# Designing an antibody against a WIYLD domain

The surface this antibody Fv covers is mostly helical, with exposed aromatic and aliphatic side chains among several acidic ones. It belongs to a WIYLD domain-containing protein from the 50 kb inversion clade of legumes. All structures are modelled, and each effect comes from comparing predicted interfaces, not from measurement.

Target sequence: MAPNPRVTNAYNAMRTLGISDDEVRPVLKRLLKVYGNSWELIEEDNYQTLVHAYFESMEYQVSTNFFYLSIYTSI

Starting design: VH: DVQLQESGPGLVKPSQSLSLTCTVTGYLISRYSRWNWIRQFPGNELEWMGYIYYDEKTNYNPSLKSRISITRDTSKNQFFLQLNPVTTEDTATYYCARRIAETLTFAYWGQGTLVTVSA VL: DIKMTQSPSLMSASPGEKVTMTCSASSSIKYVYWYQQKPRSSPKPWIYLASNLASGVPARFSGSGSGTSYSLTISSMEAEDAATYYCQQSQKKIYTFGAGTKLEIK

Modelled complex:
């Protein structure tokens, strides 16, 4: 089976920013679930929503050390 | 935790310029997000004014497009609103807000600052 | 531009009553967002993408609708639910709020 072209297009857009398919896949899957499979919301504005969601997810993934950062930034 | 705080003059004369600052702590404004200004009129009506992207592109409410400018200074982790010229109809509480991609909502708001436009 | 009309502008409910408020769009939209605002506070996200509850929102809240007609429902009113609720749309990157429904406890 050929891959879904909308998935391929999303991966291609993120590759231009140096973000691999493996990094994008979990973010894309989560957004499709939350957005009720609305590709329009993901594809809007040259995939800006997908880009923002990817970098937001990276913020959560570093949360084990976030405690120290939040202490410093709140002083 | 991410906090947003508005600051600026609470009183502005008609025909002059309104300038506000949003100071962001706990998050870098250079990171991927949309940084918004939203105002609430004395009758409690909310109006989205515009946003600035992390890369400095802007998007403005068409009703304000001739009068509004949103800019930022990443070295101070601040973004700014300028509305020029103002009338008494611009009297409102002004909020800065961060829209997040996960929910597509304005998830973080400042406390708001009242700006009165009066002679 | 899309106008959002909320109804009613003001309503009251006793504890335990079912509450429904509506939000109508001047043309078809895909998604509506709801915000709760209490006096002297900024709005908080409440419901996103028509039907998903924001973090910390009690399960007695629900959202529904499509096209031009959307609603927010509280299955059993509690005193803490007294607030103003705003709907909002985001079609074509223009964000438009309704005028709000003020909900009071009886």

Antibody residues are marked heavy or light and numbered sequentially along each chain; unmarked residues are the target's. Each variant is built from and compared with the reference, the best design so far.

## Heavy L104->G

Problem: Heavy L104, in CDR-H3, rests against Y35 and L41. What happens without its side chain?

Solution: The variant ranks worse and cannot be placed reliably on the target. The leucine probably supplies a hydrophobic contact that glycine cannot.

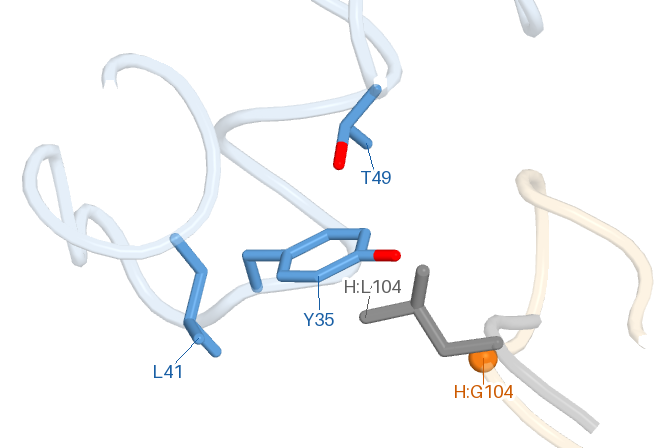
Heavy L104->G near Y35, L41 and T49, with the old side chain gray, the new residue orange and the target's residues blue. Each close-up shows one of several predicted models, with close polar atoms joined by dashes; the text follows the consensus of the predictions, so the two can differ.

## Heavy L104->Y and light K30->N

Problem: Heavy L104 touches Y35 and L41, while light K30, in CDR-L1, forms a salt bridge with E40. How do a larger ring and a neutral amide fare?

Solution: The pair underperforms in silico, and its position on the target is uncertain. Crowding by tyrosine, the lost charge or both could be responsible.

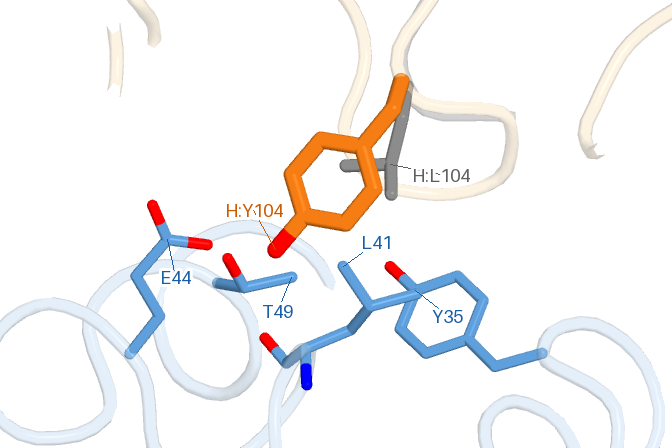
Heavy L104->Y near Y35, L41, E44 and T49, with the variant overlaid on the reference pose.

## Heavy Y54->W and heavy R98->N

Problem: Heavy Y54, in CDR-H2, grazes Q48 and H52; heavy R98, in CDR-H3, pairs with E59. What follows from enlarging the ring and removing the charge?

Solution: The ranking hardly moves, so the reference stays. Tryptophan only brushes Q48, asparagine finds no lasting partner, and heavy Y53 stops leaning on H52. The salt bridge seems dispensable here, unless the substitutions offset each other.

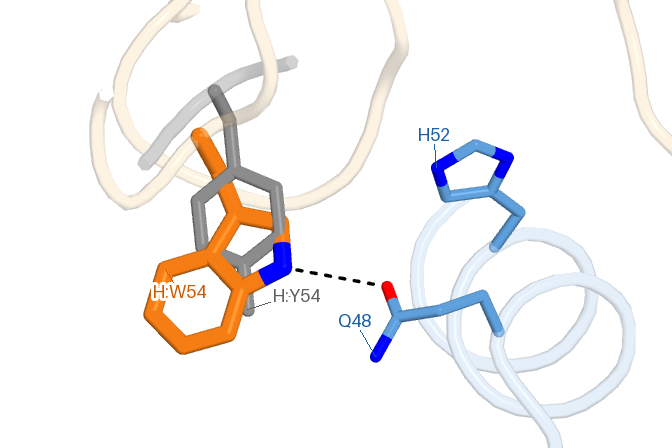
Heavy Y54->W beside Q48 and H52.

## Heavy S33->T

Problem: Heavy S33, in CDR-H1, makes only glancing contact with H52. Does an added methyl group matter?

Solution: The prediction is essentially level, and serine stays. Threonine hydrogen-bonds to H52 and lies against it, but these contacts bring no evident gain.

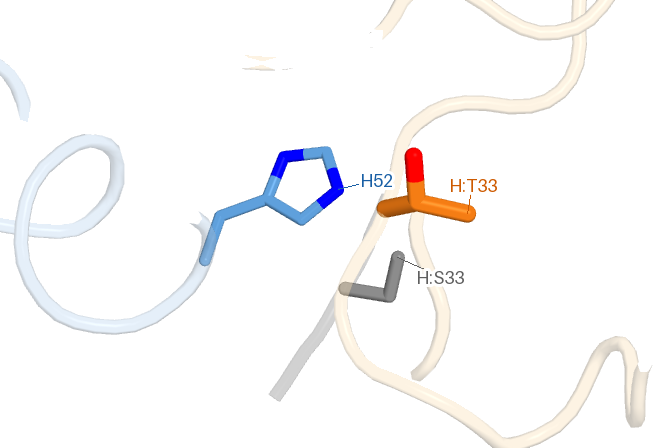
Heavy S33->T beside H52.

## Heavy L104->V

Problem: Can a shorter hydrophobic residue stand in for heavy L104 against Y35 and L41?

Solution: This variant comes out behind in the prediction, with no dependable binding mode. Taken with glycine and tyrosine, it suggests that leucine's reach and shape matter, beyond hydrophobicity alone.

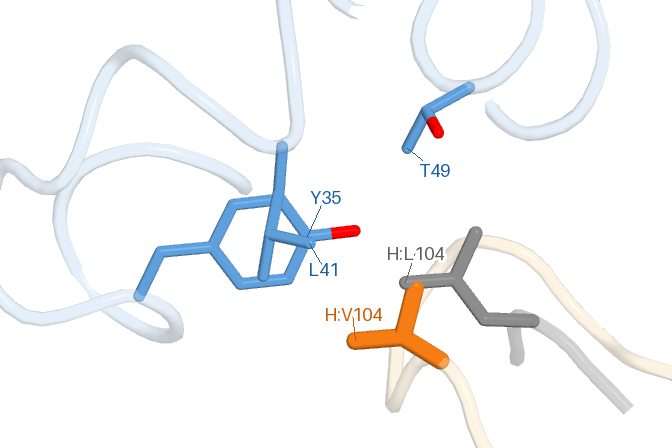
Heavy L104->V near Y35, L41 and T49.

## Heavy Y53->D and light Y48->N

Problem: Heavy Y53, in CDR-H2, hydrogen-bonds to D45 and leans on H52; light Y48, in the framework, touches V34. What if both become small and polar?

Solution: The variant is predicted to bind more tightly and becomes the reference. Heavy D53 hydrogen-bonds to H52, light N48 has no persistent target contact, and light L49 leaves V34. A carboxylate may suit the histidine, but neither substitution can be credited alone.

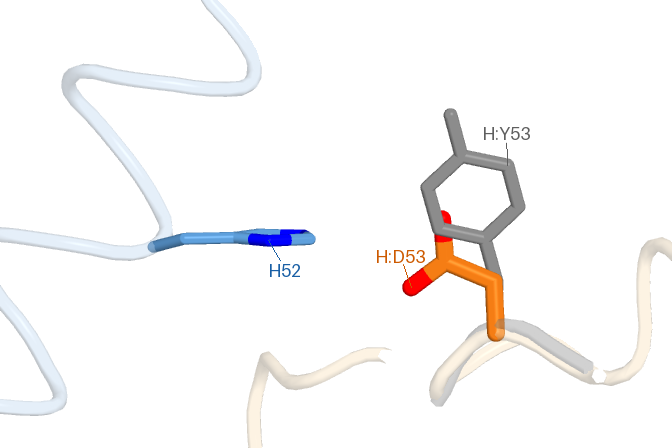
Heavy Y53->D beside H52, with the previous binder overlaid on the new pose.

## Heavy Y54->E

Problem: Heavy Y54 now hydrogen-bonds to Q48 and rests on H52. How does an acid do in its place?

Solution: It ranks better and is carried forward. Heavy E54 lies against H52 and hydrogen-bonds to it, while heavy R34 and heavy D53 trade their H52 contacts for hydrogen bonds to Q48. The gain plausibly comes from this rearranged polar network.

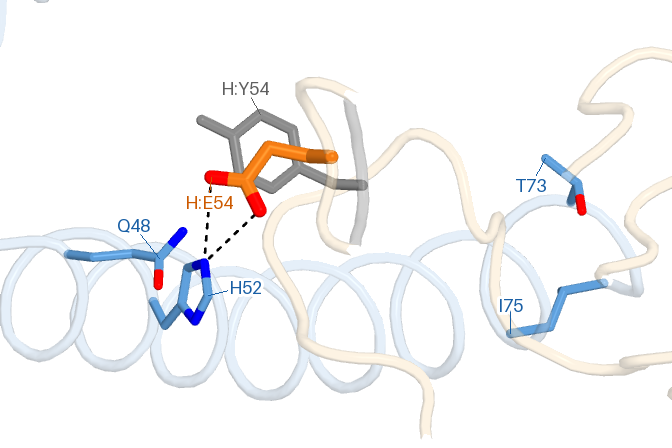
Heavy Y54->E with Q48, H52, T73 and I75.

## Light K93->G

Problem: Light K93, in CDR-L3, lies along E44 and D45 and forms a salt bridge with D45. What does removing its side chain do?

Solution: Little changes in the prediction, and the reference is kept. Glycine's backbone hydrogen-bonds to E44, which may compensate; the salt bridge may also be worth little.

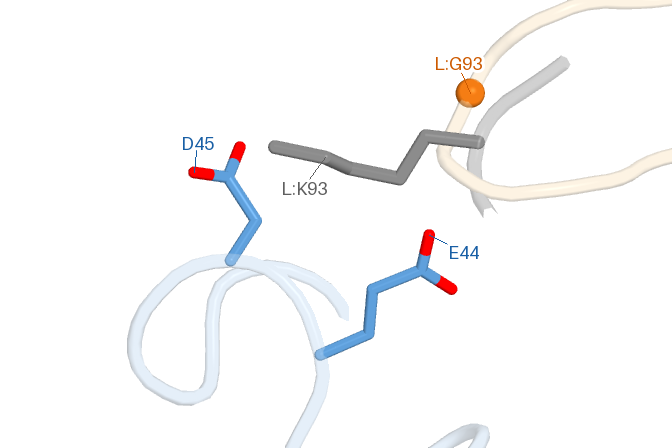
Light K93->G beside E44 and D45.

## Heavy Y32->D and light Y31->F

Problem: Heavy Y32, in CDR-H1, nestles against V51, H52 and F55. Light Y31, in CDR-L1, hydrogen-bonds to S38 and E40 and touches E40 and L41. What if one becomes acidic and the other loses its hydroxyl?

Solution: The variant ranks far worse and has no trustworthy placement. Aspartate is probably a poor partner for V51 and F55, and phenylalanine cannot make side-chain hydrogen bonds; their shares of the loss are unknown.

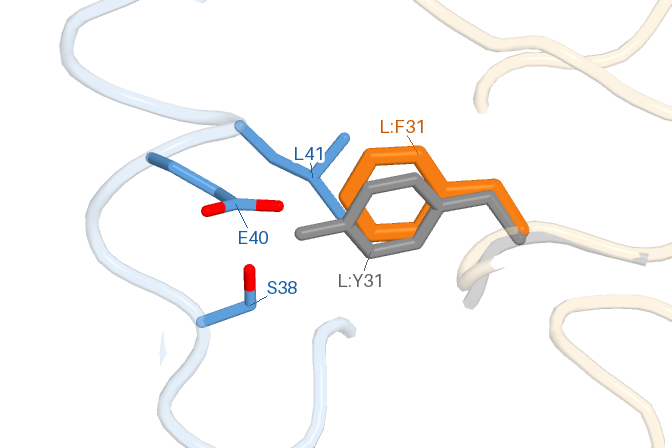
Light Y31->F near S38, E40 and L41, with the variant overlaid on the reference pose.

## Heavy R98->M and light K30->S

Problem: Heavy R98 forms a salt bridge with E59, and light K30 with E40. What happens when both are neutral?

Solution: Predicted binding is much weaker. Neither new residue holds a target contact. Heavy R31 takes up E59, but heavy Y27 loses its hydrogen bond there, and heavy E54 and light K93 lie less closely against H52 and D45. Losing positive charge beside an acidic surface may hurt, though heavy R98->N was tolerated in another combination, so the arginine alone cannot be blamed.

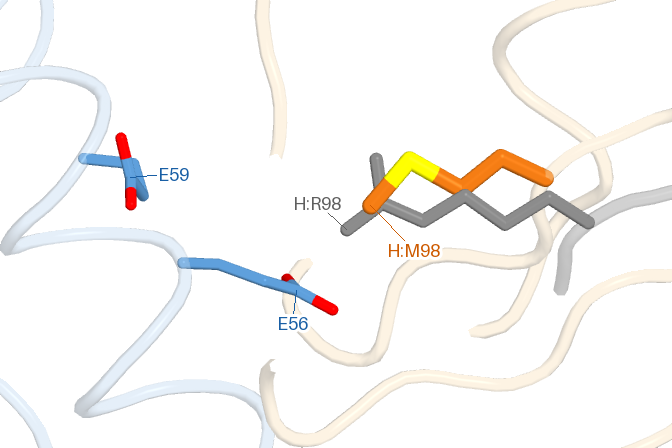
Heavy R98->M near E56 and E59.

## Heavy E54->D and heavy I100->Q

Problem: Heavy E54 rests on H52 and hydrogen-bonds to it; heavy I100, in CDR-H3, skims E56. How do a shorter acid and a polar amide compare?

Solution: Together they outperform the reference in silico and replace it. Heavy D54 keeps the hydrogen bond without the close packing, and heavy Q100 still only skims E56. Heavy A101 leaves T49, but the heavy S33 backbone now hydrogen-bonds to H52, and heavy R99 to T49 and H52. The benefit may therefore be indirect, arising from either substitution or both.

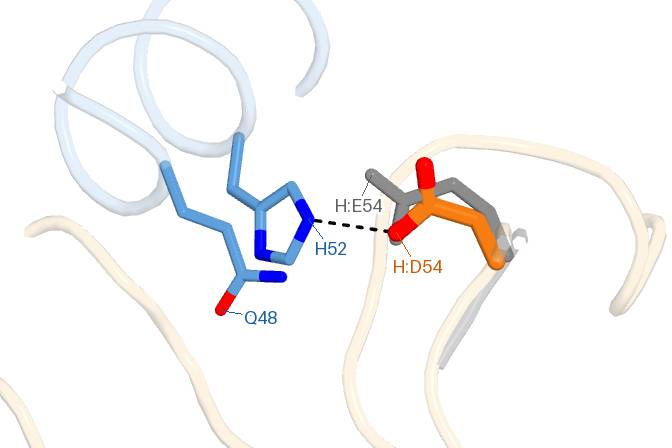
Heavy E54->D beside Q48 and H52.

## Heavy R34->I and light Y31->R

Problem: Heavy R34, in CDR-H1, pairs with D45 and hydrogen-bonds to Q48. Light Y31 hydrogen-bonds to S38 and touches L41. What if the first turns hydrophobic and the second basic?

Solution: The variant comes out behind in the prediction. Isoleucine touches H52 and arginine L41, but the old polar contacts vanish; heavy R99 also loses T49, and light K93 loses E44. Packing apparently fails to replace those interactions, though the two effects cannot be separated.

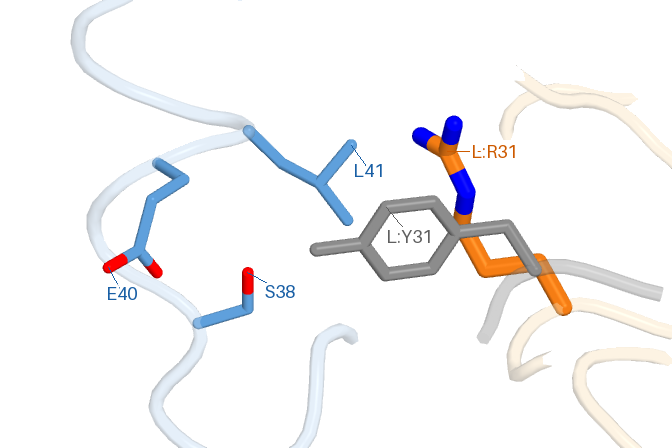
Light Y31->R near S38, E40 and L41.

## Heavy S33->L

Problem: Heavy S33 now hydrogen-bonds to H52 through its backbone. What does a bulkier, hydrophobic side chain do here?

Solution: It is predicted to bind far more weakly. Leucine and heavy R34 press against H52 and heavy R98 gains a salt bridge with E56, but the backbone bond goes. Heavy Y32 also loses H52, heavy Y27 its hydrogen bond to E59, and heavy D53 its bond to Q48. Since threonine was tolerated earlier, leucine's extra bulk probably displaces its neighbours.

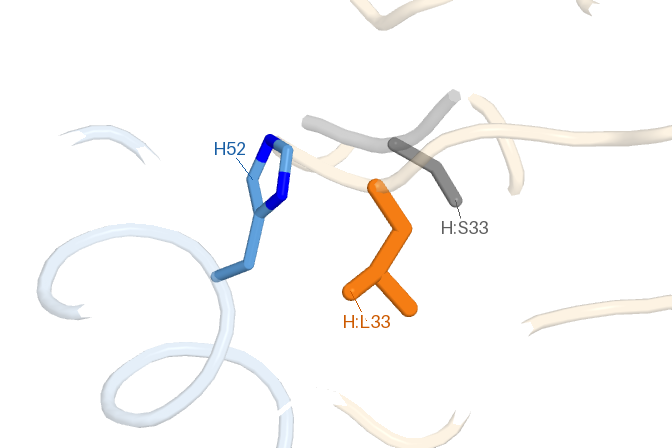
Heavy S33->L beside H52.

## Heavy E102->G

Problem: Heavy E102, in CDR-H3, lies against R30 and L31, forms a salt bridge with R30, and hydrogen-bonds to E56 through its backbone. How much does its side chain count?

Solution: The variant underperforms by a wide margin in silico. Only the backbone bond survives, which points to the side chain's charge and packing as important, although glycine may also loosen the loop.

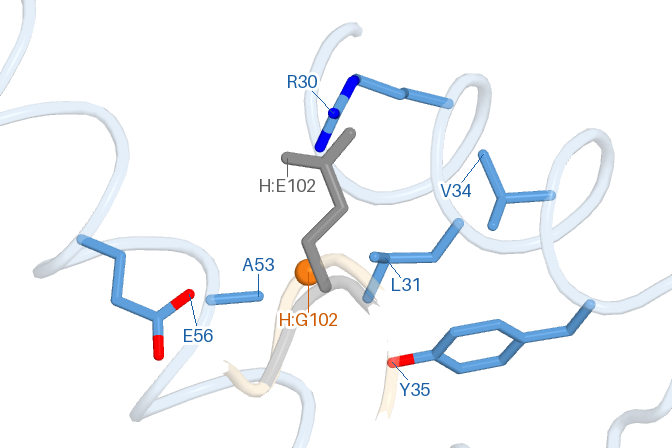
Heavy E102->G among R30, L31, V34, Y35, A53 and E56.

## Light K93->G

Problem: Light K93 still touches E44 and D45 and pairs with D45. How does glycine fare in the current reference?

Solution: Again the two rank about equally, and lysine stays. This time glycine merely grazes E44, suggesting that the lysine contributes little even without a compensating hydrogen bond.

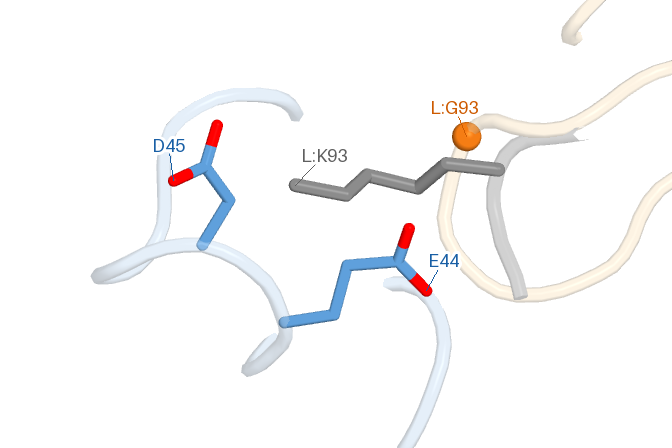
Light K93->G near E44 and D45.

## The resulting design

The best design carries heavy Y53->D, heavy Y54->D, heavy I100->Q and light Y48->N. It ranks far better than the start, and its interface is predicted with confidence.

Final design: VH: DVQLQESGPGLVKPSQSLSLTCTVTGYLISRYSRWNWIRQFPGNELEWMGYIDDDEKTNYNPSLKSRISITRDTSKNQFFLQLNPVTTEDTATYYCARRQAETLTFAYWGQGTLVTVSA VL: DIKMTQSPSLMSASPGEKVTMTCSASSSIKYVYWYQQKPRSSPKPWINLASNLASGVPARFSGSGSGTSYSLTISSMEAEDAATYYCQQSQKKIYTFGAGTKLEIK

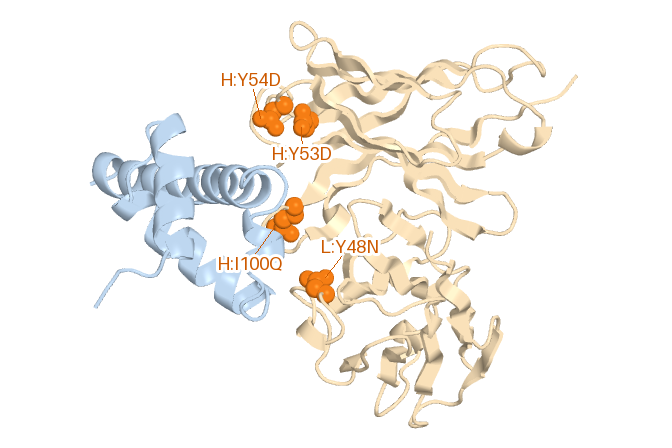
The final complex, with the target pale blue, the binder pale orange and side chains that differ from the start as orange spheres.

## What this target wants

The predictions favor leucine at heavy 104 against Y35 and L41, and glutamate at heavy 102 against R30 and L31. Around Q48 and H52, they favor a polar network: acids at heavy 53 and 54, a small residue at heavy 33, and arginines at heavy 34 and 99, the last untested by substitution. Tyrosines at heavy 32, against V51 and F55, and light 31, against S38 and L41, also look worth keeping, though they and heavy R34 were changed only in paired substitutions.

The predictions disfavor shrinking heavy 102 or 104, placing leucine at heavy 33, and neutralizing heavy R98 and light K30 together. Salt bridges appear unequal in value: removing the side chain that pairs with R30 is costly, whereas light K93 can give up D45 with little predicted effect.